# Tuning a nanobody against the NF-κB p105 death domain

The starting design is a 118-residue nanobody modelled against a mostly helical face of the death domain of the rat NF-κB p105 subunit.

Target sequence: QGDIKQLTEDTRLQLCKLLEIPDPDKNWATLAQKLGLGILNNAFRLSPAPSKTLMDNYEVSGGTIKELVEALRQMGYTEAIEVIQAAF

Starting nanobody: EVQLVESGGGLVQPGGSLTLSCAASGSTSSIYAMAWYRQAPGKKRELVAGITTDGTTVYMDSVKGRFTISRDNAKNSVYLQMNSLRAEDTAVYYCAAFDADANSLNYWGQGTLVTVSS

The predicted pose of the binder on its target:
Amino acid sequence: QGDIKQLTEDTRLQLCKLLEIPDPDKNWATLAQKLGLGILNNAFRLSPAPSKTLMDNYEVSGGTIKELVEALRQMGYTEAIEVIQAAF
Amino acid sequence: EVQLVESGGGLVQPGGSLTLSCAASGSTSSIYAMAWYRQAPGKKRELVAGITTDGTTVYMDSVKGRFTISRDNAKNSVYLQMNSLRAEDTAVYYCAAFDADANSLNYWGQGTLVTVSS
Repeated sequence: QGDIKQLTEDTRLQLCKLLEIPDPDKNWATLAQKLGLGILNNAFRLSPAPSKTLMDNYEVSGGTIKELVEALRQMGYTEAIEVIQAAF
Repeated sequence: EVQLVESGGGLVQPGGSLTLSCAASGSTSSIYAMAWYRQAPGKKRELVAGITTDGTTVYMDSVKGRFTISRDNAKNSVYLQMNSLRAEDTAVYYCAAFDADANSLNYWGQGTLVTVSS
């Protein structure tokens, strides 16, 4: 278990929708910082789909589901964790 | 379309120093950021340091104060100065580049091995 590629496209879509809800702490930019991609946030912000762009870049950088869940836990984003866990 | 070539890896004693270099060639005008990742055997790849073309930097916590990333925009090159090396820094170090036109971290080098051992 581990590679982010194991998430279905539907699960990734649901997660991305949650990350685009306006919230000061529970958003794609905060997640990017927790995942070590925050340096790219200015570029992600210009993307038509910032959360998808983040997730695609996390995948190509070797990101794992375990790291993703831990980052979401540090953000307190329980609903996003449940979306991922329901896929297993 | 962009090629990244790392160099500077080698065997070094604990407490020692190395400088890694990454040269980008090809269609580099859209590269917004470059970064060093590392992967030790049996471990996940992890970000070590990154730098944007305007000089904004990021470091993983365990290397702050010991490693310095820098960029020569004219040469499309980035460097990682690694000081006070420790055994846990042993890994293959990869250069990566983010292409702003593609919005993707889609260029990766082949890696250079750093071994820290007495």

Every structure and outcome here reflects a computer prediction, not a laboratory measurement. Numbering runs sequentially along each chain, without an antibody scheme.

The nanobody's CDR3 loop lays F98 against target L40, A43, F44 and N57, while its N103 and L105 form backbone hydrogen bonds to that same N57. Y32 in CDR1 meets target L40 and A43, and T52 and V58 in CDR2 rest on target I39. In the framework, Y37 and W108 touch target S61, L47 meets target G36, and K44 forms a salt bridge with target E67.

Each candidate makes one swap in the template, the best nanobody so far, and is compared with it.

## CDR3 beside target N57

The first candidate carries S104T, at a serine that only grazes target N57. Predicted affinity goes down sharply, and the variant has no reliable pose. Threonine branches close to the backbone and may strain the loop, but there are no contacts to confirm this.

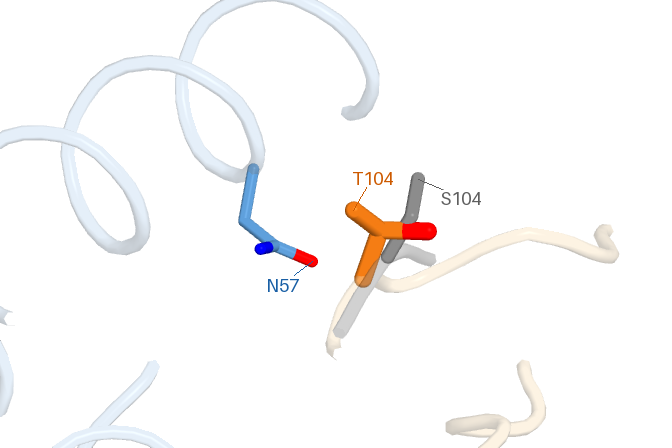
S104T beside target N57, with the old side chain gray, the new one orange and target residues blue. Only one of the repeated predictions is pictured each time, with dashes for its possible hydrogen bonds; only those that persist from model to model count as bonds in the text.

N103L replaces an asparagine that leans on target T53 and makes a backbone hydrogen bond to target N57. The predicted consequence is strengthened binding, and this candidate becomes the template. Leucine keeps the bond but settles against target A43 and S47, where its nonpolar tip probably fits well over the small side chains.

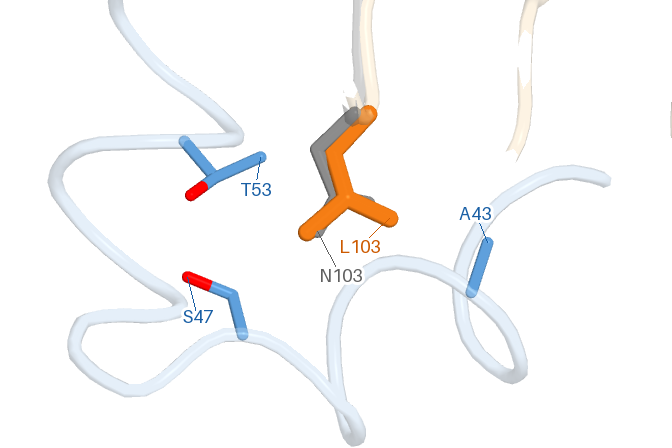
N103L with target A43, S47 and T53.

S104N puts an amide in place of the serine at the edge of target N57. The model says it greatly weakens the interface, so the template stays. No dependable pose emerges; a larger polar group may be hard to bury here without suitable hydrogen-bond partners.

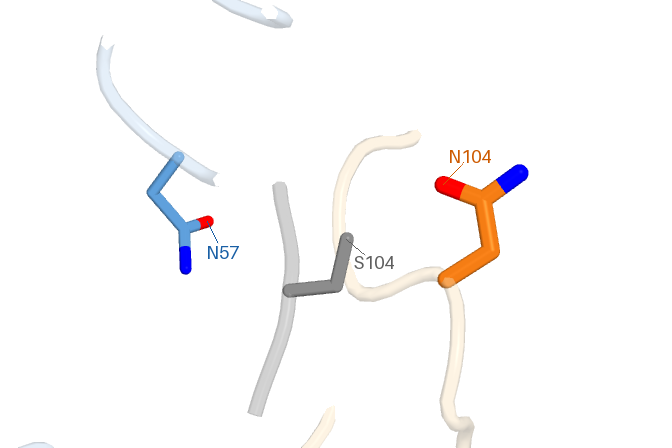
S104N laid onto the template's pose, beside target N57.

L105D changes a leucine whose contact is a backbone hydrogen bond to target N57. Predicted affinity falls steeply, and the model cannot place the nanobody with confidence. A charge may be costly so close to nonpolar target residues such as L37 and L40.

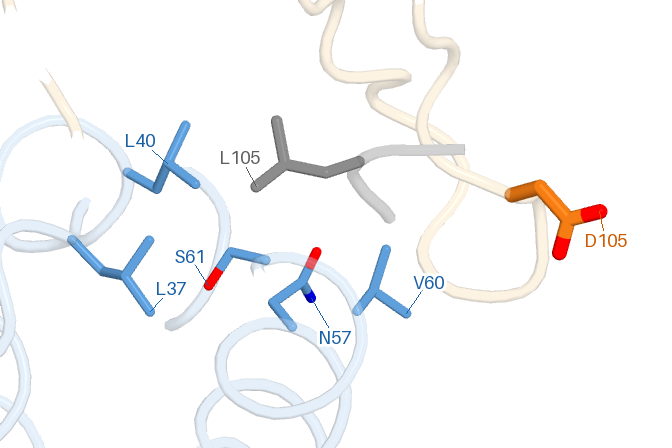
L105D laid onto the template's pose, with target L37, L40, N57, V60 and S61.

L105Y exchanges that same backbone-bonded leucine for an aromatic residue. The computed consequence is much weaker binding, again without a trustworthy pose. Together with aspartate, this suggests that leucine's moderate size and nonpolar character help seat the loop, even though its hydrogen bond needs no particular side chain.

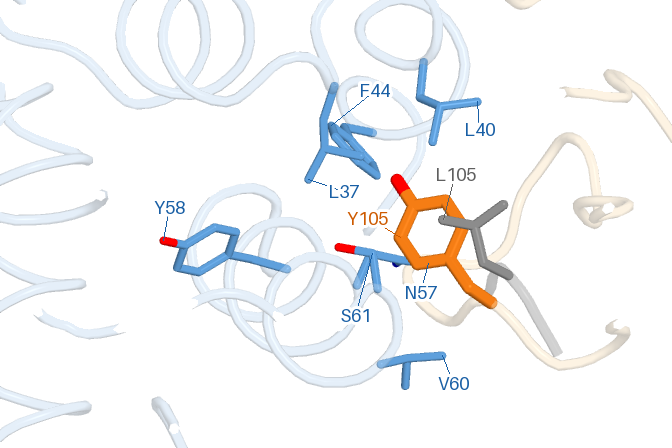
L105Y laid onto the template's pose, with target residues including L37, L40, F44 and N57.

## CDR3 across the helices bearing target A43 and V60

A100M lengthens a residue with no lasting target contact. The model says it strengthens the interface, and the swap joins N103L in the template. Methionine reaches target A43, so its flexible, nonpolar chain likely bridges a gap that alanine cannot.

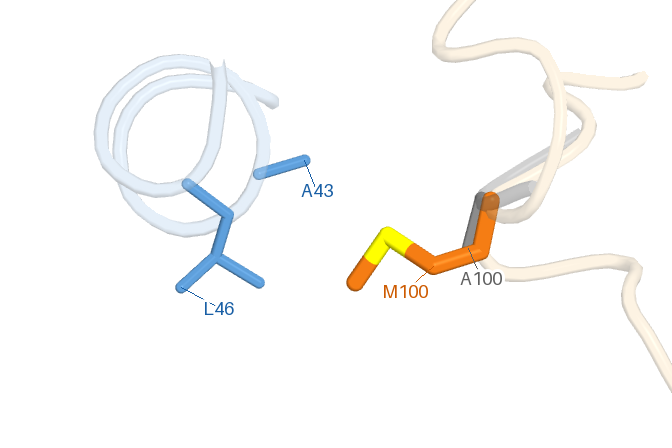
A100M with target A43 and L46.

L103G removes the side chain lying against target A43 and S47. Predicted affinity goes far down. The backbone bond to target N57 survives, and binder F98 regains a contact with that residue that had lapsed in the template, but leucine's packing is gone. Glycine may also loosen the loop.

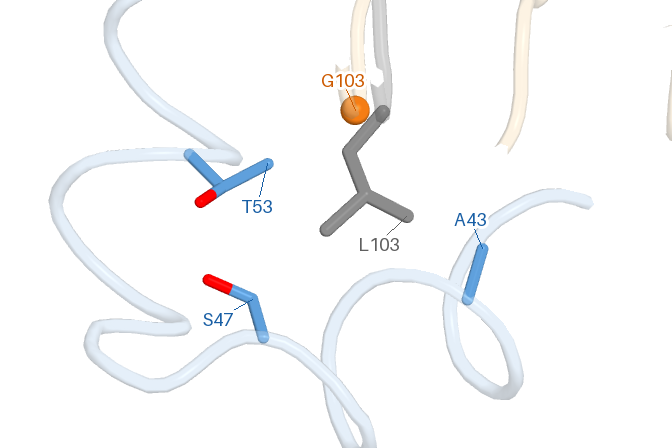
L103G with target A43, S47 and T53.

S104L gives a larger, nonpolar side chain to the position that skims target N57. The modelled consequence is stronger binding, and the template takes up the swap. Leucine nestles against target D56, N57 and V60, and binder F98 again picks up target N57. Covering the valine and the carbon portions of its polar neighbours plausibly explains the gain. Unlike threonine, leucine branches away from the backbone.

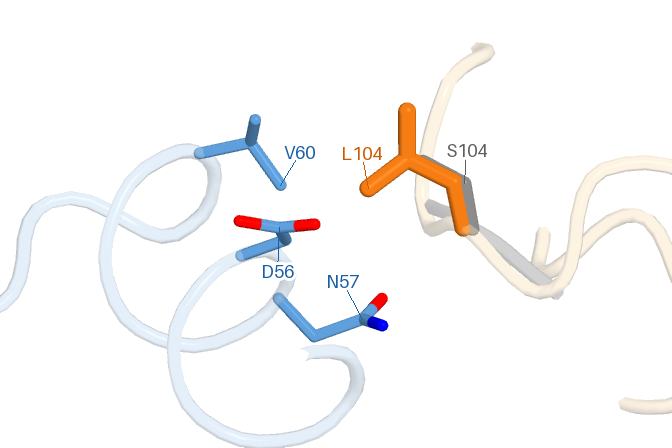
S104L with target D56, N57 and V60.

L104N trades the leucine on target D56, N57 and V60 for a polar residue of similar size. The model says the interface weakens greatly. Asparagine only brushes target N57 and V60, and a new contact between binder W108 and target V60 does not compensate. Nonpolar character therefore seems to matter beyond size alone.

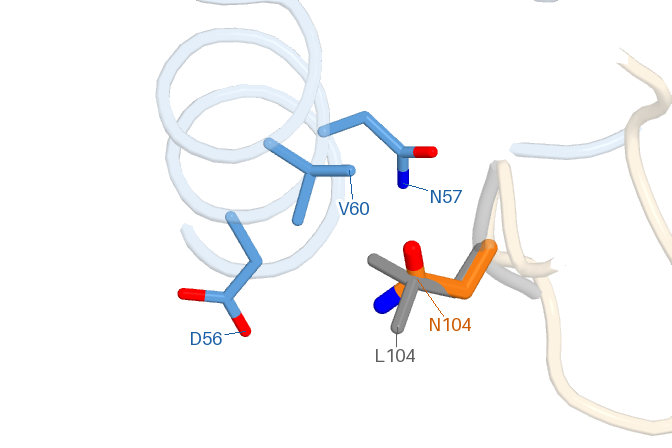
L104N with target D56, N57 and V60.

L103H places a polar ring where leucine meets target A43 and S47. Predicted affinity goes down. Histidine retains target S47 and the backbone bond but loses target A43, whose methyl group probably suits leucine better.

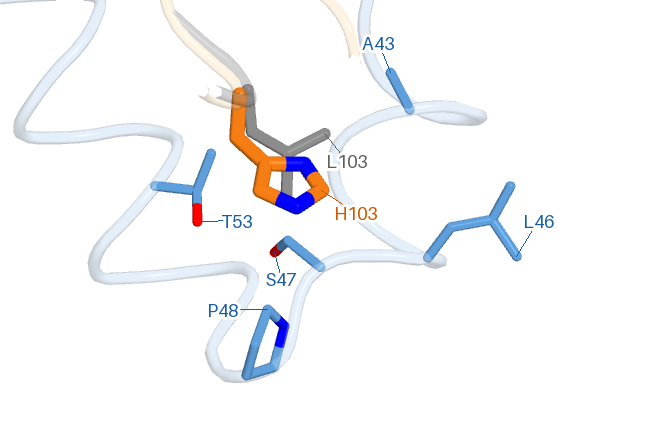
L103H with target A43, L46, S47, P48 and T53.

F98W enlarges the ring seated among target L40, A43, F44 and N57. The expected consequence is severely weakened binding, and no convincing pose is found. This largely hydrophobic site may simply lack room for tryptophan.

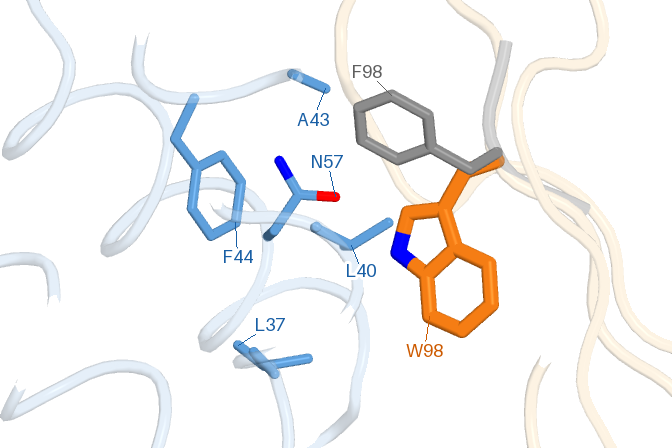
F98W with target L37, L40, A43, F44 and N57.

L103V shortens the side chain spanning target A43 and S47. The model says this weakens the interface by a wide margin. Valine keeps the backbone bond but rests on target T53 instead. Being hydrophobic appears insufficient without leucine's reach and shape.

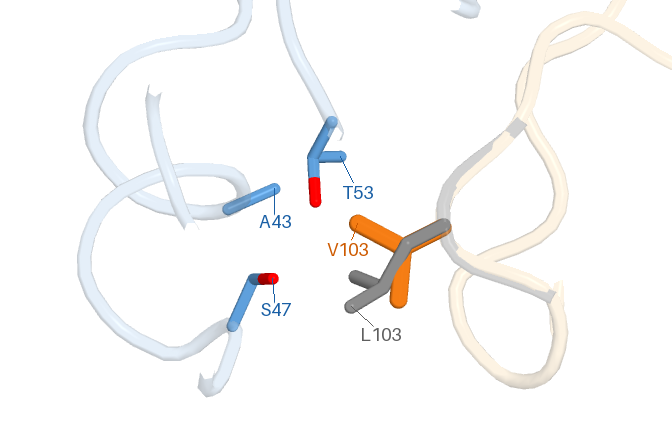
L103V with target A43, S47 and T53.

F98Q substitutes a flexible amide for the ring touching target L40, A43, F44 and N57. Predicted affinity drops heavily, and the nanobody's placement becomes uncertain. With tryptophan also disfavored, the site seems to need both the nonpolar surface and the dimensions of phenylalanine.

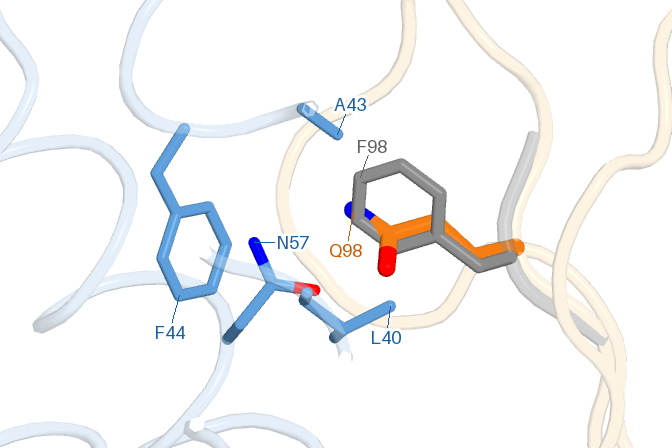
F98Q laid onto the template's pose, with target L40, A43, F44 and N57.

## CDR3 and CDR2, in and around the contact surface

N106S alters a CDR3 residue that makes no consistent contact with the target. The predicted consequence is strengthened binding, so the swap enters the template. Serine makes no consistent contact either, leaving the gain unexplained by the interface; an effect on loop shape is possible.

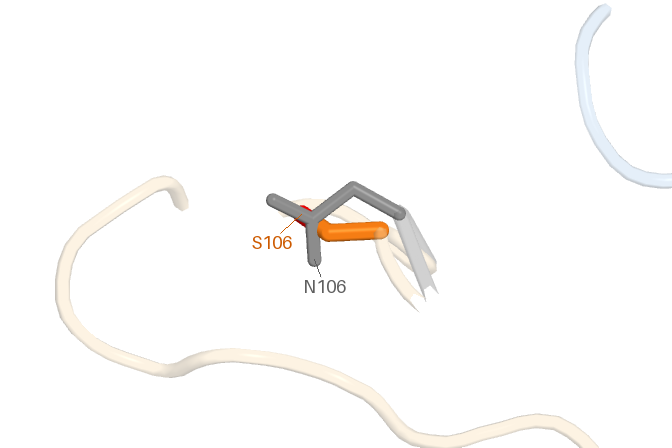
N106S, with no target residue near enough to be drawn.

M100L replaces the methionine that reaches target A43. The model says binding stays about the same, and the template keeps methionine. Leucine only skims target A43 and L46, which suggests that this position tolerates some variation among larger nonpolar side chains.

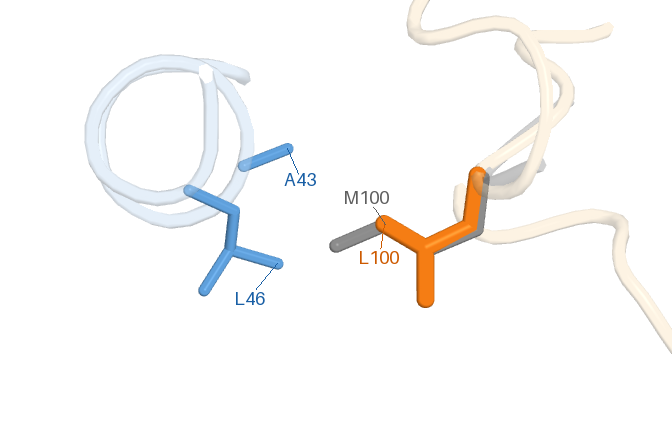
M100L with target A43 and L46.

L104D introduces a negative charge where leucine covers target D56, N57 and V60. Predicted affinity goes down sharply. Aspartate merely grazes target N57, although binder W108 gains contact with target V60. Lost packing is a likely cause, perhaps compounded by repulsion from target D56.

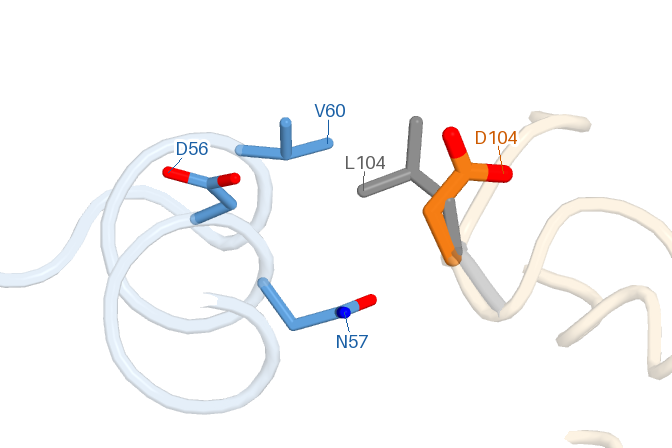
L104D with target D56, N57 and V60.

T57Y enlarges a binder CDR2 residue in glancing contact with target I39. The computed consequence is roughly preserved binding, and the template keeps threonine. Tyrosine also touches target I39 only lightly, so its extra bulk apparently adds little useful packing.

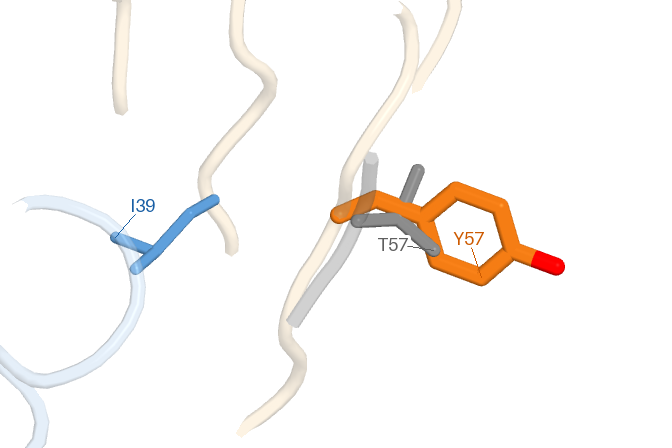
Binder T57Y beside target I39.

## The interface as a whole

The best design carries A100M, N103L, S104L and N106S. It is predicted to bind far better than the start, and its interface is modelled with confidence. Its CDR1, CDR2 and framework contacts match the starting ones, except that binder K44 rests against target T64 instead of pairing with target E67.

Final nanobody: EVQLVESGGGLVQPGGSLTLSCAASGSTSSIYAMAWYRQAPGKKRELVAGITTDGTTVYMDSVKGRFTISRDNAKNSVYLQMNSLRAEDTAVYYCAAFDMDALLLSYWGQGTLVTVSS

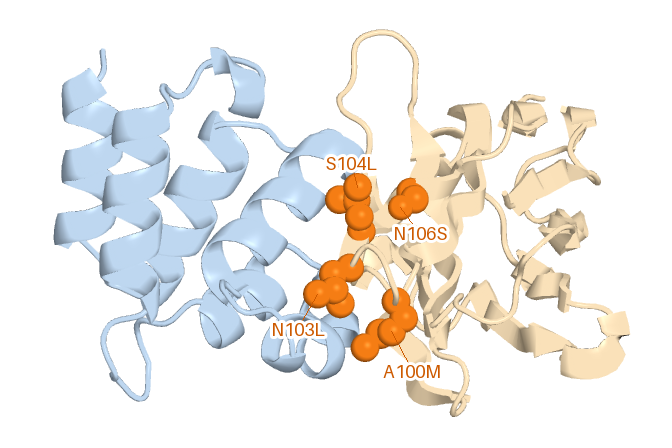
The final complex, with the target pale blue, the nanobody pale orange and the side chains that differ from the start as orange spheres.

For this target, the predictions favor a CDR3 that combines closely fitted nonpolar side chains with backbone hydrogen bonds from positions 103 and 105 to target N57. They favor phenylalanine at binder position 98 against target L40, A43 and F44, leucine at 103 to reach target A43 and S47, leucine at 104 to cover target D56, N57 and V60, and a retained leucine at 105. Binder position 100 accepts methionine or leucine, and serine is preferred to asparagine at 106 for reasons the contacts do not reveal.

The predictions argue against tryptophan or glutamine at 98, short or polar residues at 103, polar or acidic residues at 104, and aspartate or tyrosine at 105. Added hydrophobic surface appears to help only where its length and shape match the patch of target beneath it.